# An antibody Fv against a HIRAN domain-containing protein

The target was a HIRAN domain-containing protein from the Terrabacteria group.

Target sequence: MANTASSICVVEETTVAGTRHVPGVAEMAEGYAKGERFSLVRDAANRFDPWAVEVRDGQDRRIGYVSCECNEFVGRLLDGGKSVEGRLTSREQVGAWCRLVMEVHLND

Starting Fv, numbered sequentially along each chain: VH: QVQLVQSGAEVKKPGASVKVSCKASGYSFTNYFTNWVRQAPGQGLEWMGDILPAMDYIHYDKKFQGRVTMTRDTSISTAYMELSRLRSDDTAVYYCARGGSSSSGDGDLAVWGQGTTVTVSS VL: DIQMTQSPSFLSASVGDRVTITCRASQGINNYLAWYQQKPEKAPKRLIYAADDLSSGVPSRFSGSGSGTEFTLTISSLQPEDFATYYCQQDYDTPYTFGQGTKLEIK

Computed backbone of the complex, before any changes:
Amino acid sequence: MANTASSICVVEETTVAGTRHVPGVAEMAEGYAKGERFSLVRDAANRFDPWAVEVRDGQDRRIGYVSCECNEFVGRLLDGGKSVEGRLTSREQVGAWCRLVMEVHLND
Amino acid sequence: QVQLVQSGAEVKKPGASVKVSCKASGYSFTNYFTNWVRQAPGQGLEWMGDILPAMDYIHYDKKFQGRVTMTRDTSISTAYMELSRLRSDDTAVYYCARGGSSSSGDGDLAVWGQGTTVTVSS
Amino acid sequence: DIQMTQSPSFLSASVGDRVTITCRASQGINNYLAWYQQKPEKAPKRLIYAADDLSSGVPSRFSGSGSGTEFTLTISSLQPEDFATYYCQQDYDTPYTFGQGTKLEIK
């Protein structure tokens, strides 16, 4: 498949932040499989974190944020006009929420 | 030198409100959940709720819904818990505690404040 | 809400004894369980998280085990400073409930 050969994994493992406070996230995530593609959307107006990057599923629902451990790096790529996406590597239901671990891929 | 330092003891009458402060140091205050837990005299620990200061993420135990307000001031790394319409059975030691990071979401409590005694009596 | 039940409620033991405290969850909580030690008039101190992970600075005589609904805290050789009340807590789903506590008295 050309998409694997045409992209670079720039973050090998990061947990989607803040899923615990997304209403219905566990139900949304029941439909996610390994390799699920997530859109990464810059939230430059965020008043608490200037490097906030939203994580959205294929239905454009916000499921959390890129972790503060790497969100400046990801945010700079996005601000530079690069095509960057998340890819789900593991999913664990935790009560009413879901722990989602992903890779971050640079397509450009 | 990770620590949480709470405000001093309070004595209140029934019907009043109390606001306890919790100042964090030695870690990224905005990126960890701050939890509030209370303990009535001779009793066990009771989780009240948590807040993620970097975001408007707040969760209250329904037992306290409508009476508890958790807030923060990120400029001074301080969390607040306010409990209104106090009753005698709100007499307890109130703790703040650091939970997991925003990404982990864990609710186990790694670091605790020293506790704030609130006494509600006529 | 997930109920956490500890046993025993009170335990008296001698220095050097092996002590086991049990915690049962009202539903499966995977490994989302922590153990705390609380001495009189002090804040709780986390001993164990994720069922069996030892917190930094906690003596190796403390260990945790279990998953699902049944969990144990073991002190392999009881020391005088281990006199305290011990609590389990689940962090699988809010509210993050605690067990009722086990008061450990040293003979």
């Amino acid at each position: 498949m050309a998409n694997t050969a045409s992209s670079i994994c720039v973050v090998e493992e990061t947990t989607v932040a803040g899923t615990r406070h997304v209403p219905g996230v566990a139900e949304m995530a029941e439909g996610y499989a390994k390799g699920e593609r997530f859109s990464l959307v810059r939230d430059a107006a965020n008043r608490f974190d200037p490097w906030a990057v939203e994580v959205r599923d294929g239905q454009d629902r916000r499921i959390g944020y890129v972790s503060c451990e790497c969100n400046e790096f990801v945010g700079r790529l996005l601000d530079g006009g690069k095509s960057v996406e998340g890819r789900l590597t593991s999913r664990e239901q935790v009560g009413a929420w879901c722990r989602l671990v992903m890779e971050v891929h640079l397509n450009d | 030198q990770v620590q949480l330092v709470q405000s001093g003891a309070e004595v209140k009458k029934p019907g009043a409100s109390v606001k306890v402060s919790c100042k964090a140091s030695g870690y990224s205050f905005t990126n960890y959940f701050t939890n509030w837990v209370r303990q009535a005299p001779g009793q066990g620990l009771e989780w009240m709720g948590d807040i993620l200061p970097a975001m408007d993420y707040i969760h209250y135990d329904k037992k306290f819904q409508g009476r508890v307000t958790m807030t923060r001031d990120t400029s001074i790394s301080t969390a607040y818990m306010e409990l209104s319409r106090l009753r005698s059975d709100d007499t307890a030691v109130y703790y703040c505690a650091r939970g997991g990071s925003s990404s982990s979401g864990d609710g186990d409590l790694a670091v605790w404040g020293q506790g704030t005694t609130v006494t509600v009596s006529s | 809400d997930i109920q956490m039940t500890q046993s025993p409620s009170f335990l008296s033991a001698s220095v050097g004894d092996r002590v086991t405290i049990t915690c049962r969850a009202s539903q499966g909580i995977n490994n989302y369980l922590a153990w705390y030690q609380q001495k009189p008039e002090k804040a709780p101190k986390r001993l164990i998280y994720a069922a069996d992970d030892l917190s930094s600075g906690v003596p190796s005589r403390f260990s945790g085990s279990g998953s699902g609904t049944e969990f144990t805290l073991t002190i392999s050789s009881l020391q005088p400073e281990d006199f305290a009340t011990y609590y389990c807590q689940q962090d699988y789903d809010t509210p993050y409930t605690f067990g009722q506590g086990t008061k450990l008295e040293i003979k």

Every structure and binding outcome here was computed rather than measured.

## CDR-H3 and CDR-L3

With H:Gly105→Phe + L:Tyr92→Thr in place, the first mutant was predicted to bind worse than the start. (H: and L: mark the binder's heavy and light chains; unprefixed residues are the target's.) In CDR-H3, the glycine backbone had hydrogen-bonded to Arg20, while the CDR-L3 tyrosine lay against Val94 and Gly95. The mutant had no reliable pose to explain the loss, and the start remained the working design.

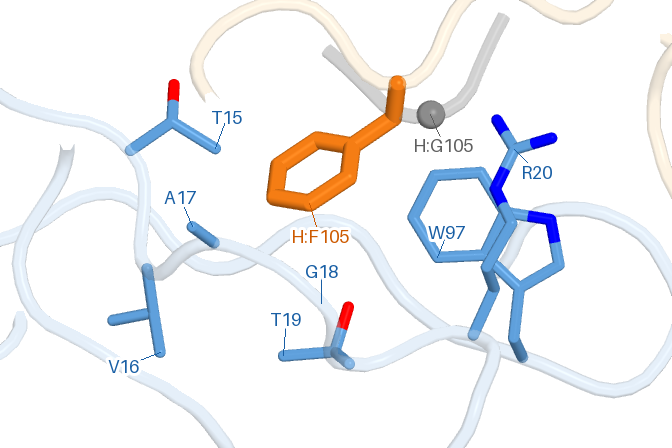
H:Gly105→Phe near Gly18, Arg20 and Trp97, with the old side chain gray, the new one orange and target residues blue. Only one of the repeated predictions is pictured each time, with dashes for its possible hydrogen bonds; the discussion ignores those that don't recur across predictions.

Once H:Gly100→Pro + L:Tyr92→Phe was made, the predicted grip loosened. H:Gly100 had made no consistent target contact, but proline could have distorted CDR-H3, while phenylalanine removed the tyrosine's hydroxyl. The pose was uncertain, and neither change could be singled out.

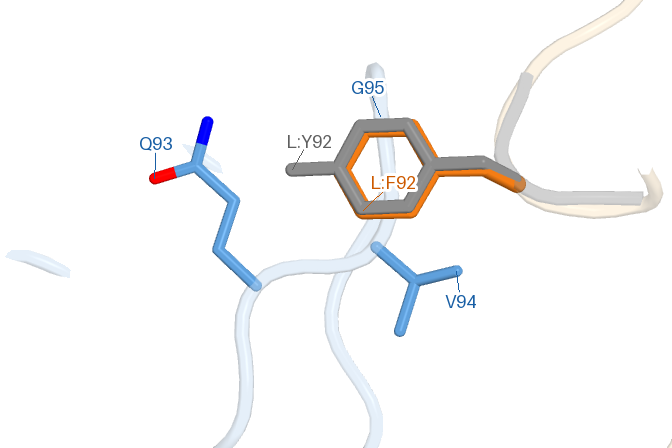
L:Tyr92→Phe near Val94 and Gly95, with the mutant laid onto the earlier pose.

## CDR-H2 and the light-chain edge

H:Ala54→Ile + L:Tyr96→Leu was favorable for predicted binding, and this mutant became the working design. In CDR-H2, alanine had only grazed Asn46 and Phe48, whereas isoleucine rested against Asp49 and Tyr65. In CDR-L3, leucine gave up the tyrosine's hydrogen bond and packing with Arg20. Better filling beside Tyr65 may have outweighed that loss, though the changes were not tested separately.

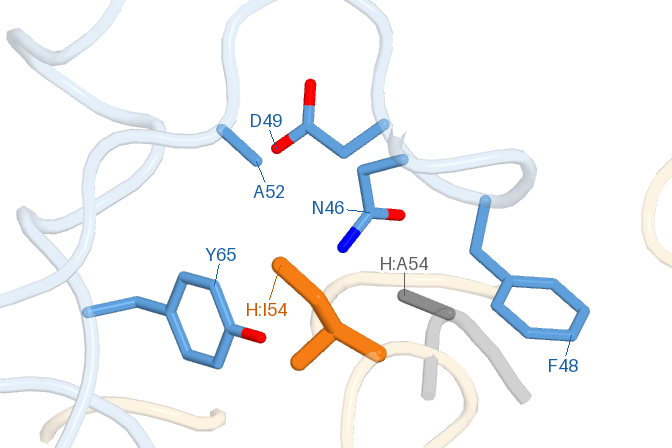
H:Ala54→Ile with Asn46, Phe48, Asp49 and Tyr65.

The thing to know about H:Leu52→Ser is that it weakened the modelled interaction. This CDR-H2 leucine had only brushed Gly18 and His21, and serine made no lasting contact. Yet Arg20 lost its packing with H:Phe33 and its salt bridge to H:Asp50, suggesting that leucine's bulk had supported its neighbors.

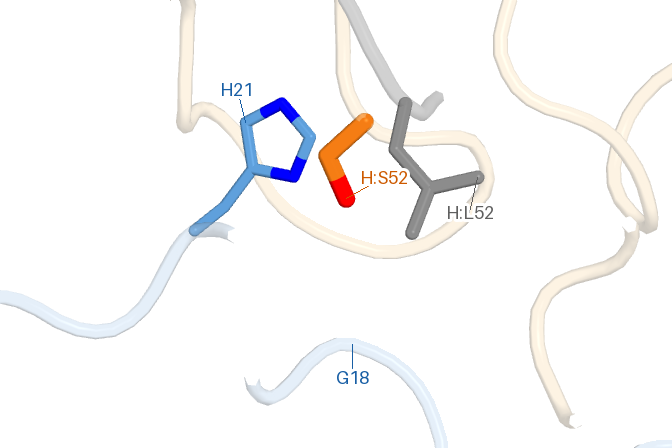
H:Leu52→Ser beside Gly18 and His21.

Predicted affinity fell far below that of the working design with L:Tyr32→Asp + L:Asp93→Ser. The CDR-L1 tyrosine had hydrogen-bonded to Glu92 and Arg99 and touched Val94, while L:Asp93 met Gly95 and bonded to the Ala96 backbone. No dependable pose emerged, so repulsion between the new aspartate and Glu92 was only a possible explanation.

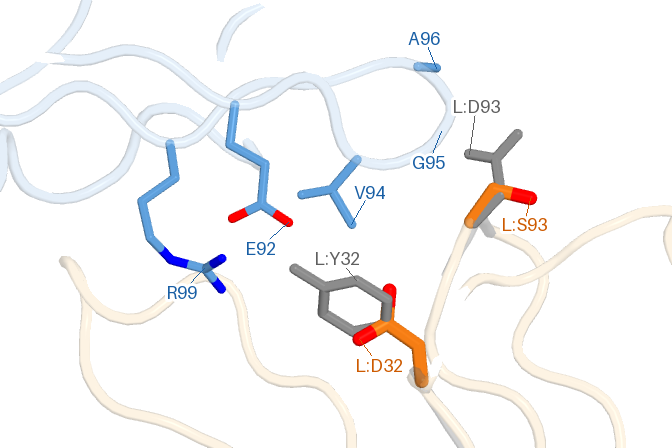
L:Tyr32→Asp + L:Asp93→Ser near Glu92, Ala96 and Arg99, with the mutant laid onto the earlier pose.

## Around His21

H:His59→Leu was expected to raise affinity, and it was carried forward. The CDR-H2 histidine had contacted Arg20 and His21, hydrogen-bonding to the latter. Leucine kept only the His21 packing, while the H:Ile54 backbone gained a bond to Asn46. A nonpolar side chain may have suited this spot because it costs less to strip of water.

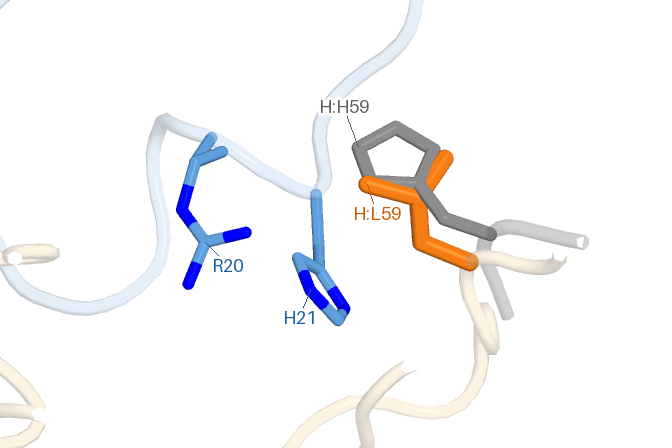
H:His59→Leu beside Arg20 and His21.

With H:Ile54→Ala + H:Leu59→Gln in place, the binder was predicted to bind far worse. Alanine lost the Asn46 bond and the close fit against Asp49, Ala52 and Tyr65. Glutamine both touched and hydrogen-bonded to His21, but that apparently could not make up for the nonpolar surface the pair had lost.

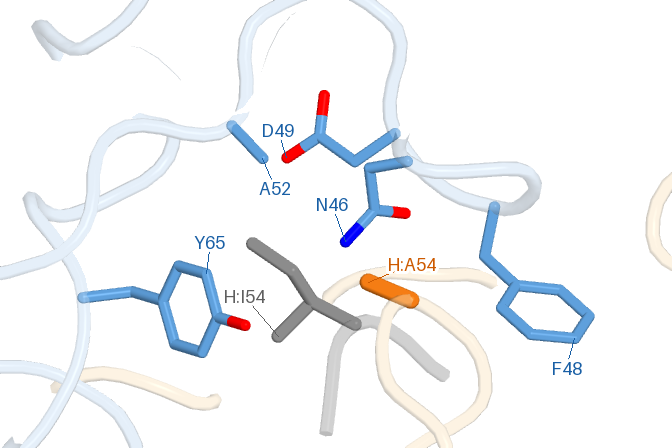
H:Ile54→Ala with Asn46, Asp49, Ala52 and Tyr65.

Once H:Phe33→Leu + H:Ser102→Leu was made, the computed grip was far looser. In CDR-H1, phenylalanine had spanned Arg20 and His21, but leucine reached only His21. In CDR-H3, a backbone-to-backbone hydrogen bond with Gly18 gave way to packing against Ala17. Losing either the broad ring or the backbone pairing could have been responsible.

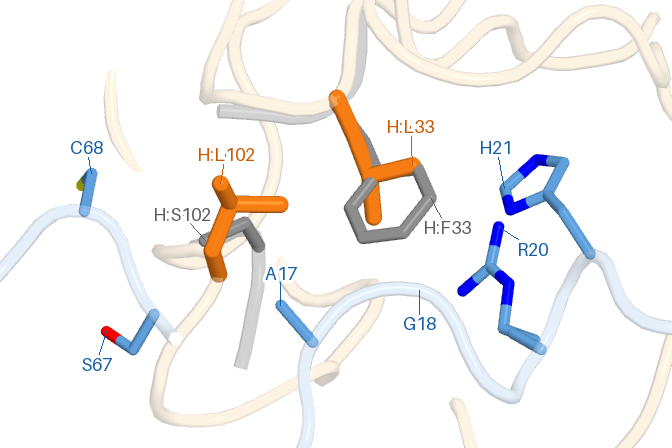
H:Phe33→Leu + H:Ser102→Leu with Ala17, Gly18, Arg20 and His21.

## The Asp49, Tyr65 and Cys68 surface

H:Asn31→Tyr was unfavorable for predicted binding. The CDR-H1 asparagine had touched only Cys68. Tyrosine kept that contact, leaned on Asp49 and hydrogen-bonded to Asp49 and Asn71, while H:Ile54 lost its bond to Asn46. These contacts did not clearly explain the decline.

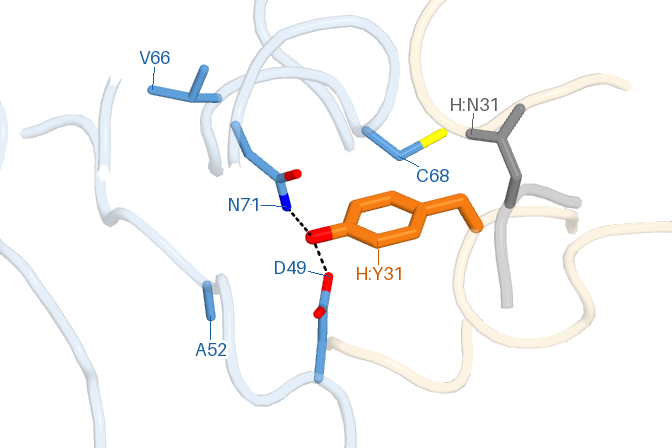
H:Asn31→Tyr near Asp49, Cys68 and Asn71.

The main point about H:Ile54→Phe + H:Ser102→Thr is that it weakened the modelled interaction. Phenylalanine kept Asp49 and Tyr65 and reached Cys68, but lost Ala52 and the Asn46 bond. Threonine traded the Gly18 backbone pairing for contact with Ala17 and a bond to Ser67. Added bulk may have displaced either loop.

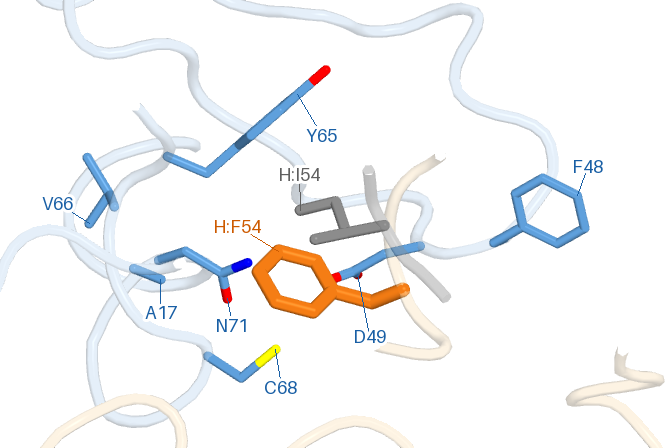
H:Ile54→Phe near Asp49, Tyr65 and Cys68.

Computed affinity declined steeply with H:Ile54→Ser + H:Leu59→Gln. Polar residues replaced the hydrophobic ones that had rested on Tyr65 and His21. No trustworthy pose was found, so poorer packing could only be inferred.

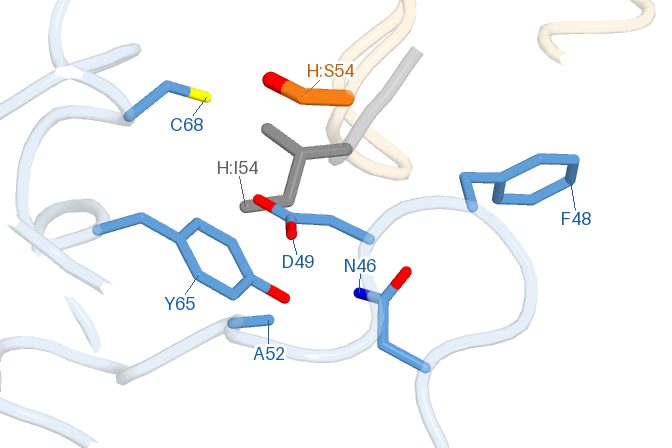
H:Ile54→Ser with Asn46, Asp49 and Tyr65.

H:Ile54→Ser + H:Gly105→Glu was expected to lower affinity sharply. Serine retained only the Asp49 contact. Glutamate kept glycine's backbone bond to Arg20, added bonds along Gly18 to Arg20 and reached Trp97, but H:Asp50 lost its Arg20 salt bridge. The new bonds may not have repaid the lost packing and the cost of burying a charge.

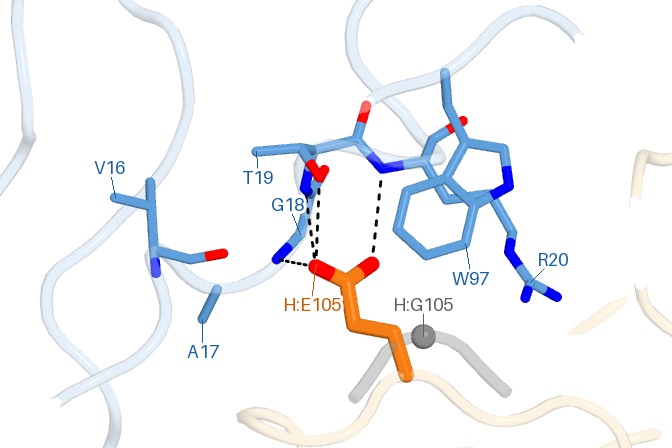
H:Gly105→Glu with Gly18, Thr19, Arg20 and Trp97.

## Arg20 and its neighbors

With H:Asn31→Tyr + L:Leu96→Tyr in place, the mutant was predicted to bind better, and it became the working design. H:Tyr31 kept the Cys68 contact and added packing and a hydrogen bond with Asp49. L:Tyr96 regained the Arg20 bond and packing that leucine lacked. Since H:Asn31→Tyr alone had done worse, L:Tyr96 made the difference, probably by offering arginine both a ring and a hydroxyl.

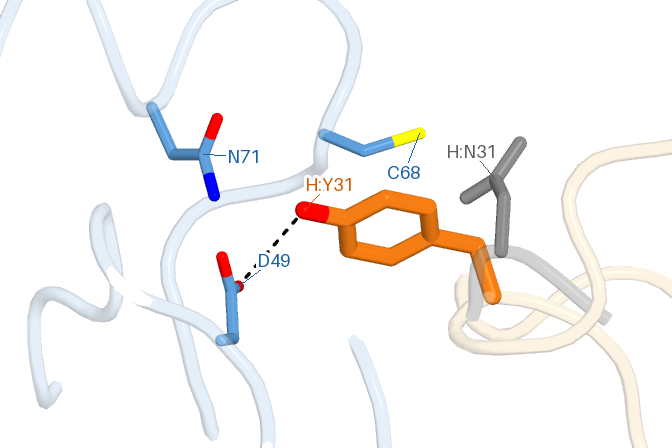
H:Asn31→Tyr beside Asp49, Cys68 and Asn71.

Once H:Leu59→His was made, the predicted grip was far looser than the working design's. Both residues lay against His21, but with histidine the backbone bond from H:Tyr57 to His21 disappeared. The result matched the earlier preference for leucine, although the contacts hardly explained its size.

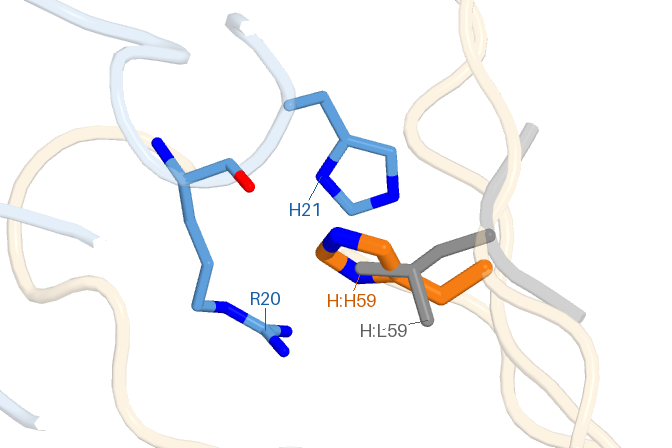
H:Leu59→His beside Arg20 and His21.

H:Ser104→Trp + L:Tyr96→Asp was strongly unfavorable in the predictions. In CDR-H3, tryptophan exchanged a backbone bond to Arg99 for packing against Val94, Cys98 and Arg99, and H:Ser102 lost its pairing with Gly18. Aspartate formed a salt bridge to Arg20 but offered no ring. Loop displacement and lost aromatic contact were both plausible costs.

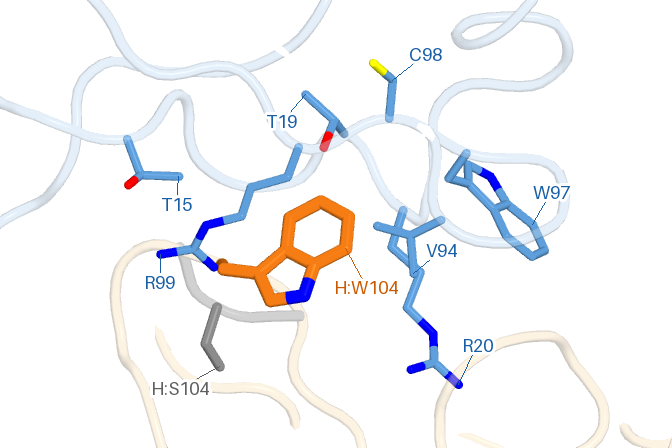
H:Ser104→Trp near Val94, Cys98 and Arg99.

## The Tyr65, Val94 and Thr15 patches

What mattered about H:Tyr31→Phe + H:Met55→Arg was that it greatly weakened the modelled interaction. Lacking the hydroxyl, phenylalanine lost Asp49 and kept only Cys68. In CDR-H2, arginine salt-bridged to Asp49 and stayed on Tyr65, but abandoned methionine's contacts with Gly18 and His21. The charge pair seemed a poor substitute for these combined losses.

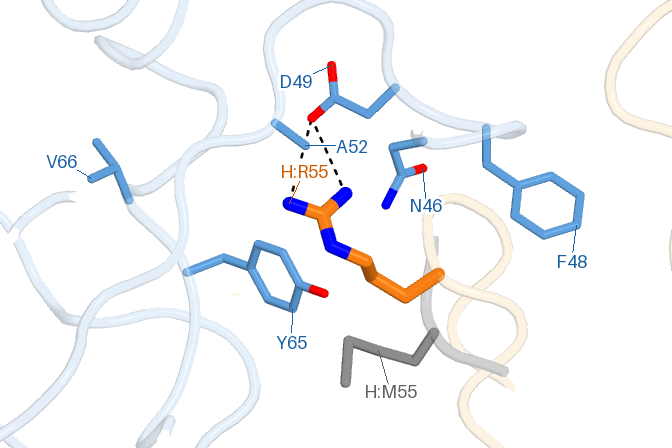
H:Met55→Arg near Asp49 and Tyr65, with the old binder laid onto the new pose.

Predicted affinity dropped far below the working design's with H:Ser102→Leu + L:Tyr92→Asn. Serine had paired with the Gly18 backbone, and tyrosine had covered Val94 and Gly95. The mutant could not be placed reliably, leaving the cause open.

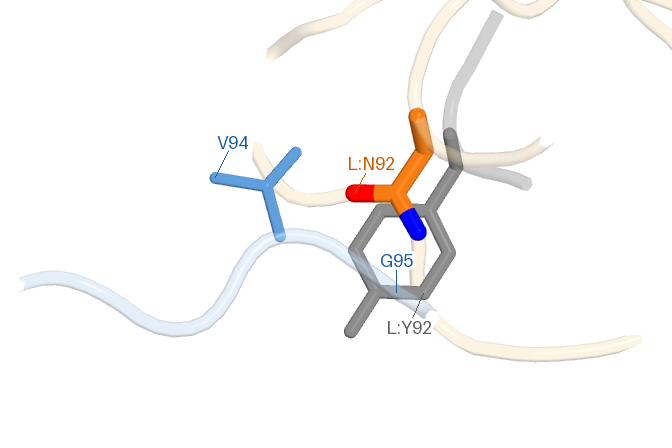
L:Tyr92→Asn beside Val94 and Gly95.

H:Ser103→Ile + L:Tyr96→Glu was expected to lower affinity greatly. The CDR-H3 serine had touched Thr15 and hydrogen-bonded to Ser67, whereas isoleucine, with no hydroxyl, merely skimmed Thr15 and Val16. Glutamate replaced tyrosine's bond and packing with an Arg20 salt bridge. As with aspartate, the accompanying change obscured the acid's own effect.

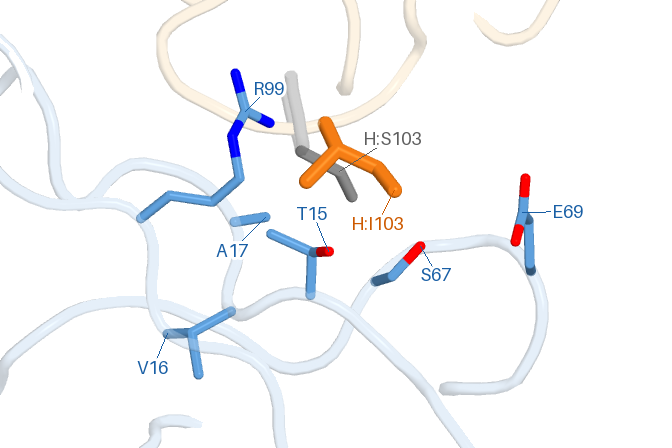
H:Ser103→Ile near Thr15, Val16 and Ser67.

## What the target wants

The best design was the one produced by H:Asn31→Tyr + L:Leu96→Tyr. It differed from the start by H:Asn31→Tyr + H:Ala54→Ile + H:His59→Leu, had a confidently modelled interface and was predicted to bind far better.

Final Fv: VH: QVQLVQSGAEVKKPGASVKVSCKASGYSFTYYFTNWVRQAPGQGLEWMGDILPIMDYILYDKKFQGRVTMTRDTSISTAYMELSRLRSDDTAVYYCARGGSSSSGDGDLAVWGQGTTVTVSS VL: DIQMTQSPSFLSASVGDRVTITCRASQGINNYLAWYQQKPEKAPKRLIYAADDLSSGVPSRFSGSGSGTEFTLTISSLQPEDFATYYCQQDYDTPYTFGQGTKLEIK

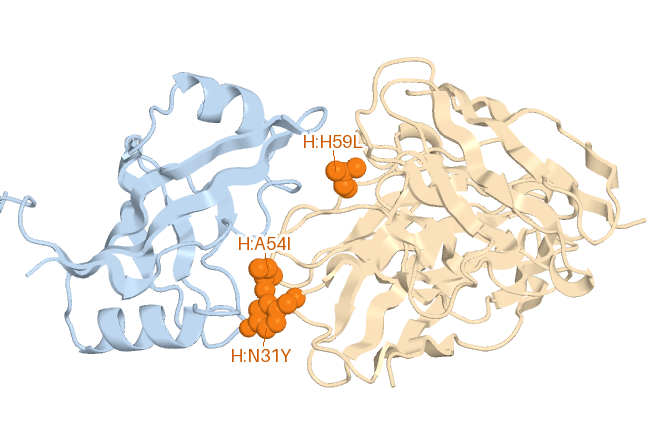
The final complex, with the target pale blue, the binder pale orange and side chains that differ from the start as orange spheres.

The predictions most clearly favored nonpolar H:Leu59 against His21, aromatic L:Tyr96 against Arg20, and the supporting bulk of H:Leu52. Around them, H:Phe33, H:Asp50 and H:Met55 supplied a ring, a countercharge and flexible packing. Beside Tyr65, they favored designs with a medium-sized hydrophobic residue, H:Ile54, although it was only ever changed in pairs. H:Tyr31 reached Asp49 but showed no benefit alone.

The favored designs also kept CDR-H3 small from H:Ser102 to H:Gly105, where its backbone bonded to Gly18, Arg20 and Arg99, with H:Asp106 pairing with Arg99. They retained the rings of L:Tyr32 and L:Tyr92 over Val94, and L:Asp93 by the Ala96 backbone.

The predictions argued against polar replacements for the hydrophobic CDR-H2 residues and, on the evidence of paired changes, against bulk in CDR-H3 or trading packing for salt bridges. Extra hydrogen bonds alone were a poor guide to better predicted binding.